Q: The target is a DUF3006 domain-containing protein from Gemmiger, possibly just one domain of it: MLCSVDRITPRTVYLEDEEGRTLTVAPDQLAPGVAEGDLVRQESDNLWHTDPAATEARRARIRARLDRLNRKEP

The starting binder is a nanobody, numbered sequentially along its chain: EVQLVESGGGLVQAGGSLRLSCVASGITISGYSMAWYRQPPGNERDWVATIKDGTTNYADSVKGRFTVSRDNAKNTLYLQMNSLEPEDTATYYCWDYQYRIWGQGTLVTVSS

The predicted pose of the binder on its target:
């Protein structure tokens, strides 16, 4: 299941699933290197890990949208 | 203001032992989940061991050789490494899951 990381606090991590529902997990269920805005999957170690391809694909779509909005006219 | 500082790394012969320390400041480590990770030269950081509420877990490659512990009075996390192998050569990092910070690392080199 692919989730986005909405917020990380010292006590609670807030994830959003594909249906827009919020899940809460303990900070020690979130692998090192995971940041807010990452897309994450729970792996066989029971930790949530960043899916780097999915995360970069989402970031690339956002960059392309912003570049299109900011493009100068000839 | 939260800091983790590792120490105890060095050069050791295969079969030898080292004890690493991670001194925490700005937080009390008792009752929180902390971990050791290692980064072999040219590779990603790999999980080594975790301690949570007195429970310890280890990567398969180090089970029976490494022991993680903590001294709450000294606010220090330890990694006792025995029967070291050349494959254990790496920079070892302390990690705090609550504040999600790394220490600066301590280099362990195991020579054959």
């Amino acid at each position: 299941m692919l989730c986005s990381v909405d917020r990380i606090t010292p006590r609670t991590v807030y994830l959003e699933d594909e249906e827009g529902r919020t899940l809460t997990v303990a900070p020690d269920q979130l692998a090192p290197g995971v940041a807010e805005g990452d897309l994450v999957r729970q792996e066989s170690d029971n930790l949530w890990h960043t899916d780097p391809a999915a995360t970069e694909a989402r970031r690339a779509r956002i960059r392309a949208r912003l570049d299109r909005l900011n493009r100068k006219e000839p | 203001e939260v800091q983790l500082v590792e120490s105890g790394g060095g050069l050791v012969q295969a079969g030898g032992s080292l004890r690493l320390s991670c001194v925490a400041s700005g937080i009390t480590i008792s009752g929180y989940s902390m971990a050791w990770y290692r980064q072999p030269p040219g590779n990603e950081r790999d999980w080594v061991a975790t301690i949570k509420d007195g429970t310890t877990n280890y990567a398969d490659s180090v089970k029976g050789r490494f022991t993680v512990s903590r001294d709450n009075a000294k606010n220090t996390l330890y990694l006792q490494m025995n029967s070291l192998e050349p494959e254990d050569t790496a920079t070892y990092y302390c990690w705090d899951y609550q504040y999600r910070i790394w220490g600066q690392g301590t280099l362990v080199t195991v020579s054959s």

Where do they meet?

A: Mainly at target Pro10 and the stretch from Pro27 to Pro32, which runs from a helix into a loop. Binder Ser33 in CDR1 and Lys52 in CDR2 meet target Asp28, framework Tyr37 and Trp102 rest on target Pro32, and CDR3 supplies the rest. Every structure here is computed, and every verdict on binding comes from a prediction, not a measurement.

Q: Does S33Y/R100M give better predicted affinity than the starting baseline?

A: No, far poorer. Binder Ser33 hydrogen-bonds to target Asp28, while CDR3's Arg100 hydrogen-bonds to the target backbone at Pro27, Leu30 and Ala31. Methionine cannot donate such bonds, and tyrosine is much bulkier than serine. The variant has no reliable pose, and either edit could be responsible.

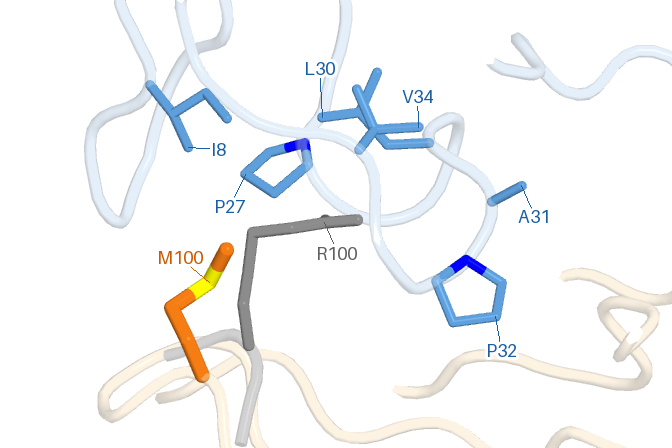
R100M near target Pro27, Leu30 and Ala31, with the old side chain gray, the new one orange and target residues blue. Throughout, dashed lines are the polar contacts of just the one model drawn; only those that persist from model to model count as bonds in the text.

Q: How does S33R stack up against the baseline?

A: Behind it in predicted binding. Arginine might seem a natural partner for target Asp28, but binder Lys52 already forms that salt bridge. A long cation may fit poorly where little serine sits against the aspartate, though the new placement is uncertain.

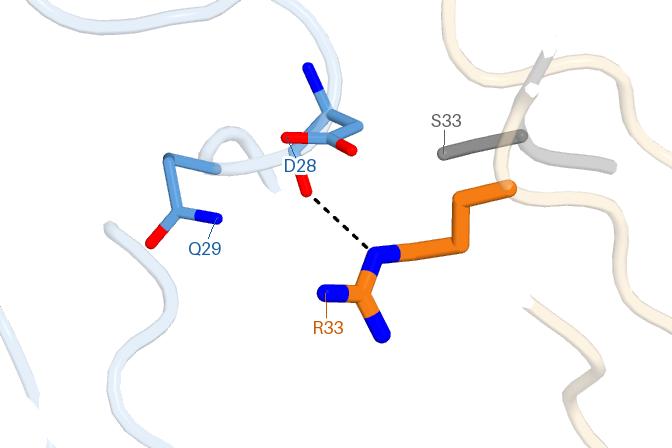
S33R beside target Asp28 and Gln29.

Q: How does S33T/Y97F look for binding?

A: Promising: predicted binding improves, and this becomes the baseline. Binder Thr33 keeps the hydrogen bond to target Asp28 and adds a methyl group. In CDR3, Phe97 lies against target Asp28 and Pro32 as tyrosine does, minus the hydroxyl. A snugger nonpolar fit is plausible, but the contacts are unchanged and neither edit can be credited alone.

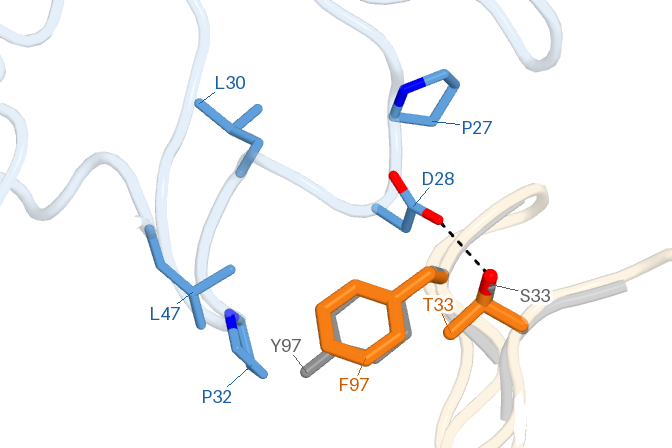
S33T/Y97F with target Pro27, Asp28, Leu30 and Pro32.

Q: Is Q98L/R100L enhancing, neutral or detrimental for affinity?

A: Strongly detrimental, as modelled, with no dependable pose. In this baseline, CDR3's Gln98 only grazes target Thr9, Pro10 and Pro27, whereas Arg100 bonds to the target backbone. Leucine's side chain cannot hydrogen-bond, so losing the arginine is the likelier cause.

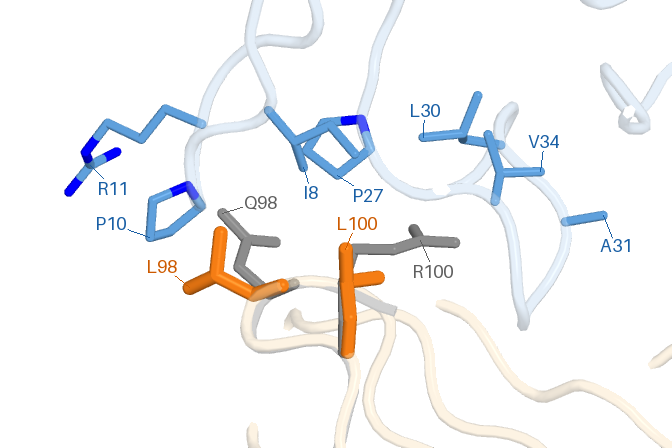
Q98L/R100L overlaid on the earlier pose, near target Pro10, Pro27, Leu30 and Ala31.

Q: Does W95I/F97L bring better affinity than the baseline?

A: No, the prediction is much poorer. CDR3's Trp95 and Phe97 both lie against target Pro32, and flat aromatic faces suit a proline ring. Smaller, branched side chains probably cover it less well, although the model cannot settle where they go.

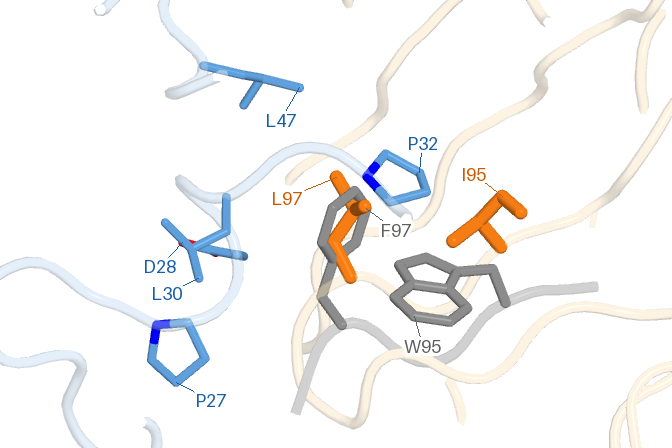
W95I/F97L near target Asp28, Leu30 and Pro32.

Q: Where does F97V stand against the baseline?

A: Far behind in computed binding, without a trustworthy pose. This isolates binder position 97. Valine is probably too short to span target Asp28 and Pro32 as the ring does, so being hydrophobic appears not to be enough.

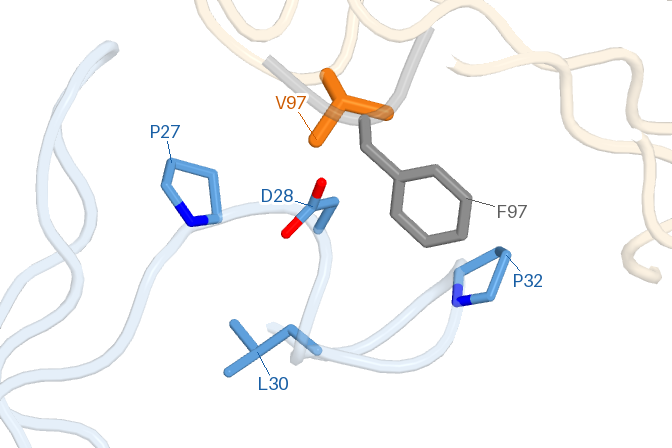
F97V near target Pro27, Asp28, Leu30 and Pro32.

Q: What is the outlook for T33S/R100E?

A: Poor: predicted binding deteriorates sharply, and the pose is uncertain. Serine at binder position 33 already bonds to target Asp28 in the starting design, so suspicion falls on Glu100. It replaces arginine's hydrogen-bond donors with a negative charge, a poor match for backbone carbonyl oxygens.

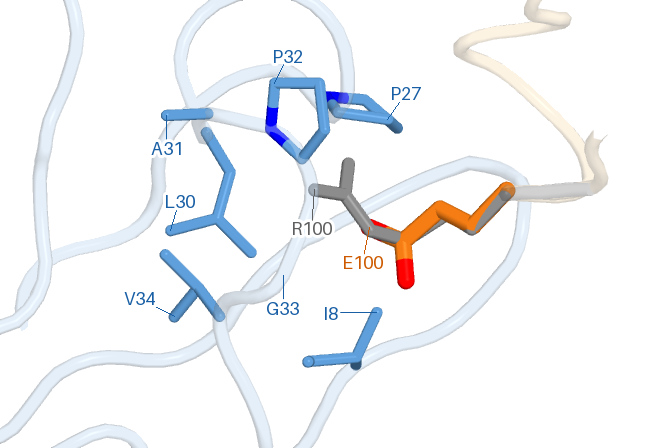
R100E overlaid on the earlier pose, near target Pro27, Leu30 and Ala31.

Q: How would you classify the effect of F97L/Y99A?

A: Highly detrimental to predicted affinity. The binder gives up Phe97's ring against target Asp28 and Pro32, and CDR3's Tyr99 ring against target Pro10. Both edits remove packing surface, but with no convincing pose their shares cannot be separated.

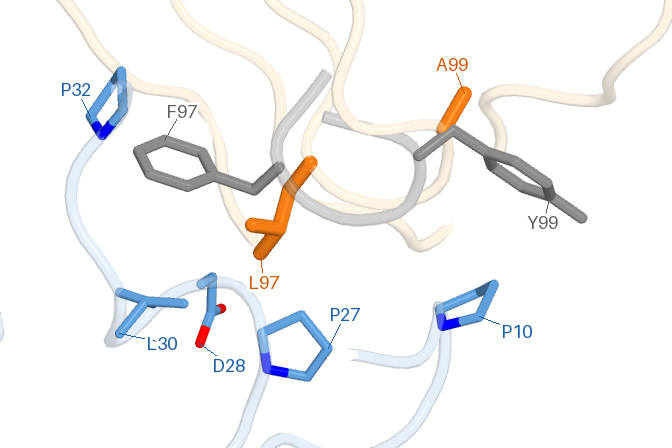
F97L/Y99A overlaid on the earlier pose, near target Pro10, Asp28 and Pro32.

Q: Does F97I/Y99F improve on the baseline's affinity?

A: No, it is predicted to be far weaker, with its placement unresolved. Binder Phe99 retains a ring that could meet target Pro10. Ile97, branched like valine, offers none to target Asp28 and Pro32, making it the more likely problem.

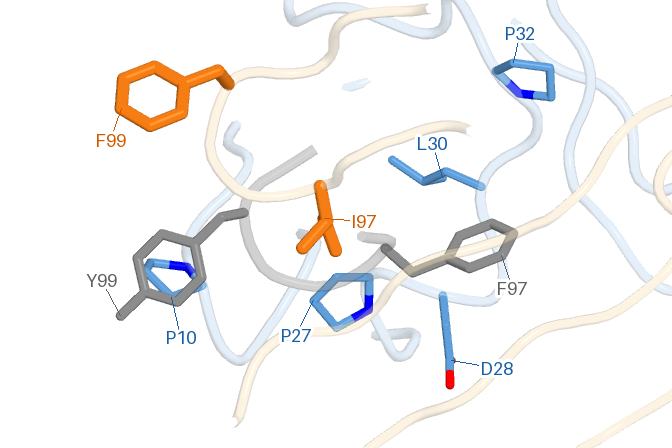
F97I/Y99F near target Pro10, Asp28 and Pro32.

Q: How does F97D/R100Y compare with the baseline?

A: It falls far behind in modelled binding and has no credible pose. Binder Asp97 would put a negative charge beside target Asp28 in place of a packing ring. Tyr100's lone hydroxyl is unlikely to reproduce arginine's bonds to the target backbone. Either could be costly.

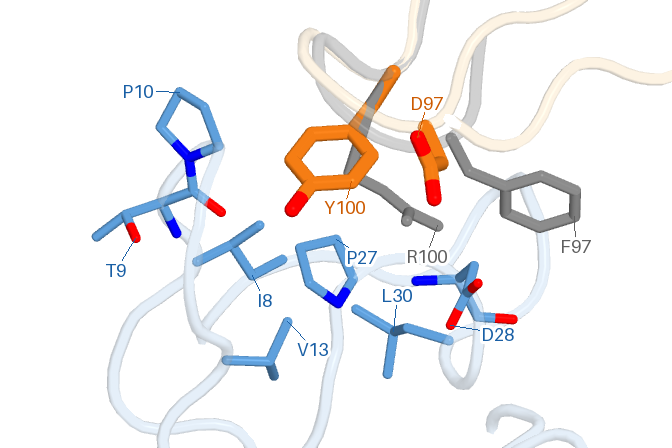
F97D/R100Y overlaid on the earlier pose, near target Pro27, Asp28 and Leu30.

Q: How does Y32N look?

A: Promising: computed binding improves, and the edit joins the baseline. Neither tyrosine nor asparagine at this CDR1 position touches the target consistently, so contacts do not explain the gain. An effect on the loop carrying binder Thr33 is conceivable.

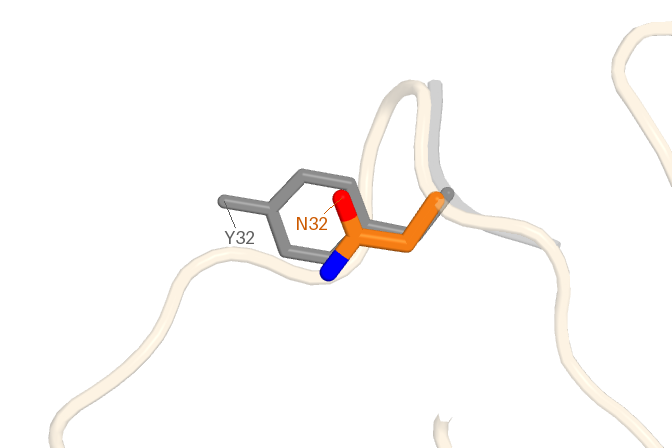
Y32N on the binder, with no target residue close enough to be drawn.

Q: Is F97Y/R100E enhancing, neutral or detrimental?

A: Severely detrimental in the prediction, leaving the pose in doubt. Binder Tyr97 sits against target Asp28 and Pro32 in the starting design, so its return seems a modest change. Glu100 is again the main suspect, as it cannot donate arginine's bonds to the target backbone.

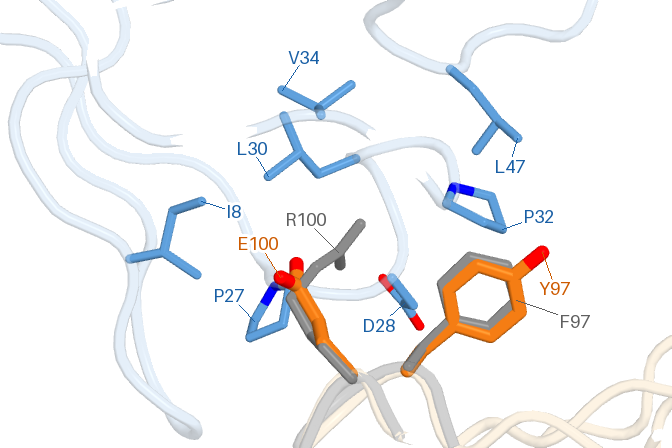
F97Y/R100E overlaid on the earlier pose, near target Pro27, Asp28, Leu30 and Pro32.

Q: Does Q98N/Y99F give better affinity than the baseline?

A: Yes, better predicted affinity, and both edits carry forward. Binder Gln98 simply rests against target Pro10; the shorter Asn98 keeps that contact and also hydrogen-bonds to the proline's backbone. Phe99 preserves tyrosine's packing on the same target residue. The new bond is an attractive explanation, though neither edit is tested alone.

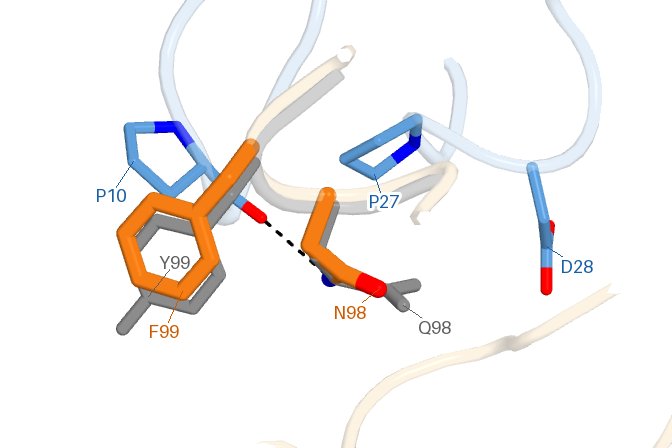
Q98N/Y99F with target Pro10, Pro27 and Asp28.

Q: How does T33H/N98W stack up?

A: Far behind the baseline in predicted binding. Small polar binder residues, Thr33 bonded to target Asp28 and Asn98 bonded to the backbone of target Pro10, give way to bulky rings. These can hydrogen-bond, but perhaps not in the space available; no firm pose emerges to tell.

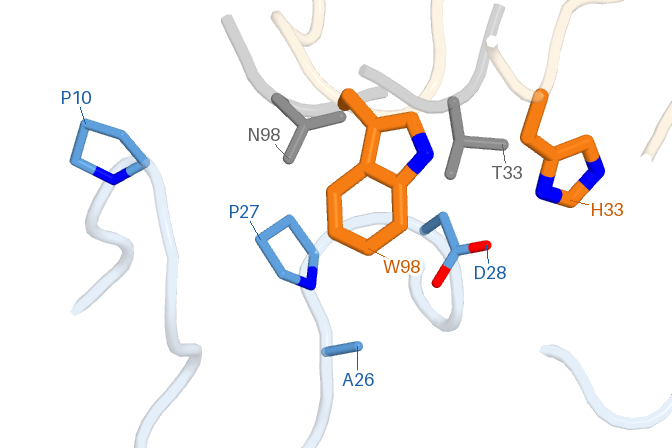
T33H/N98W near target Pro10, Pro27 and Asp28.

Q: What is the outlook for T33L/N98V?

A: Poor: modelled binding drops steeply, and the placement is unreliable. Neither new binder side chain can hydrogen-bond to target Asp28 or Pro10. Valine is close to asparagine in size, so polarity may matter as well as bulk, though Leu33 could account for the loss by itself.

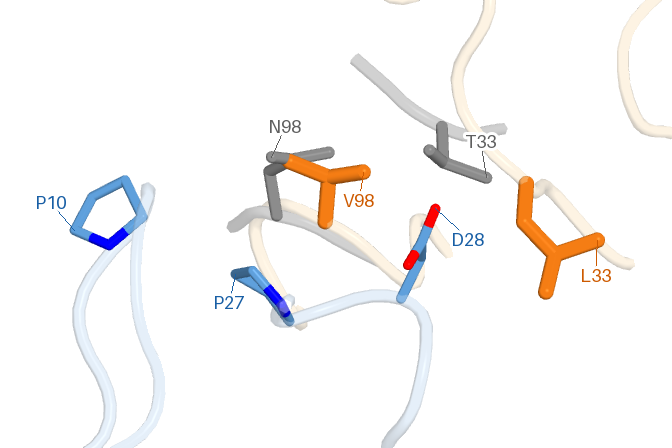
T33L/N98V beside target Pro10, Pro27 and Asp28.

Q: How would you classify N98D?

A: Strongly detrimental to computed affinity, with no secure pose. Aspartate has nearly asparagine's shape but lacks the amide NH₂. Target Pro10's backbone can only accept a hydrogen bond, through its carbonyl, so binder Asp98 would face it with a charged acceptor. That mismatch probably explains the loss.

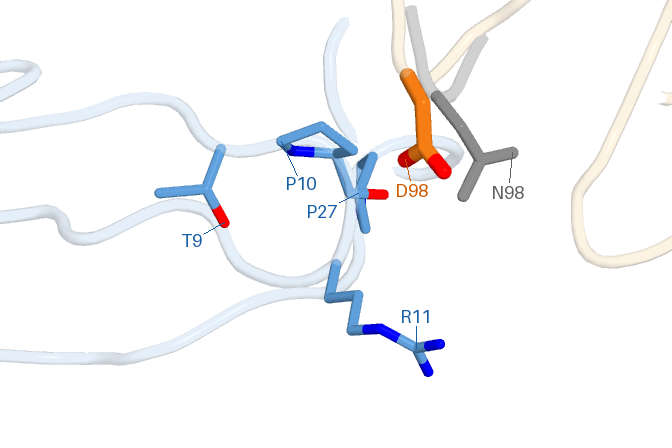
N98D overlaid on the earlier pose, near target Thr9, Pro10 and Arg11.

Q: Does F97K give better affinity than the baseline?

A: No, predicted affinity is far poorer, and the pose is unclear. Binder Lys97 could in principle pair with target Asp28, but a flexible, charged chain seems a poor substitute for a flat ring lying against that residue and target Pro32.

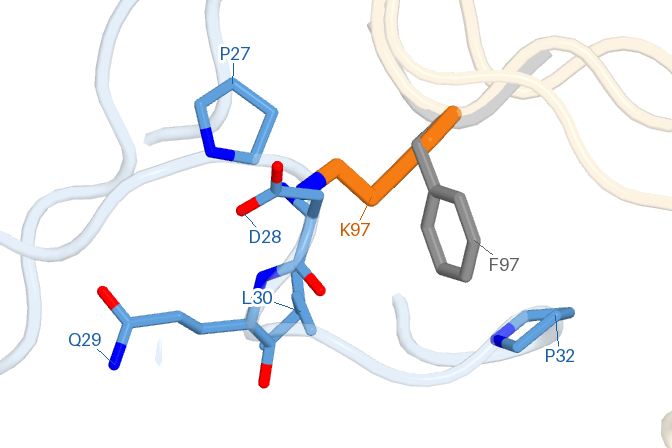
F97K overlaid on the earlier pose, near target Asp28, Gln29 and Pro32.

Q: Where does N98Y/R100Y stand against the baseline?

A: Far behind it, by prediction. The binder loses Asn98's amide at target Pro10 and Arg100's guanidinium at target Pro27, Leu30 and Ala31. The tyrosines probably cannot recreate those backbone bonds, though no well-defined pose shows what they do instead.

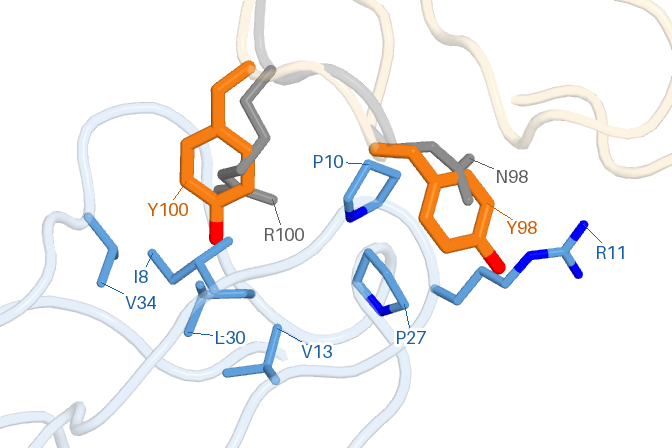
N98Y/R100Y overlaid on the earlier pose, near target Pro10, Pro27 and Leu30.

Q: Which design is best overall?

A: The one carrying Y32N/S33T/Y97F/Q98N/Y99F. It is predicted to bind far better than the start, and its interface is modelled with confidence. Its sequence is: EVQLVESGGGLVQAGGSLRLSCVASGITISGNTMAWYRQPPGNERDWVATIKDGTTNYADSVKGRFTVSRDNAKNTLYLQMNSLEPEDTATYYCWDFNFRIWGQGTLVTVSS

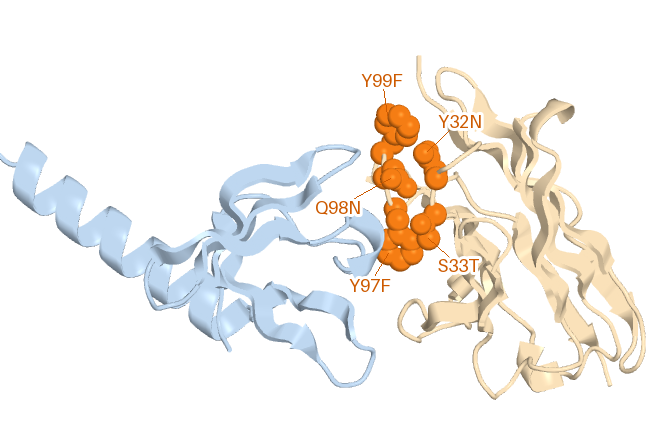
The whole final complex, with the target pale blue, the binder pale orange and side chains that differ from the start as orange spheres.

Q: What does this target want from a binder?

A: The predictions favor aromatic rings against its prolines. Binder Tyr37, Trp95, Phe97 and Trp102 gather around target Pro32, and Phe99 covers target Pro10. The evidence is clearest at position 97, where valine or lysine alone causes a large predicted loss; Tyr37 and Trp102 are never varied.

They also favor hydrogen-bond donors for the target's exposed backbone: binder Asn98 at target Pro10, and binder Arg100 at target Pro27, Leu30 and Ala31. Every design lacking that arginine fares far worse, though each carries a second edit. For target Asp28, they favor a small hydroxyl side chain at binder position 33, with threonine in the best design, alongside the salt bridge from the unvaried Lys52. Away from the contacts, asparagine is preferred to tyrosine at binder position 32, for reasons that remain unclear.

The predictions argue against bulk at binder position 33, non-aromatic residues at 97, and acidic or hydrophobic replacements at 98 and 100. Adding a positive charge at 33 or 97 merely because target Asp28 is nearby also lowers predicted binding.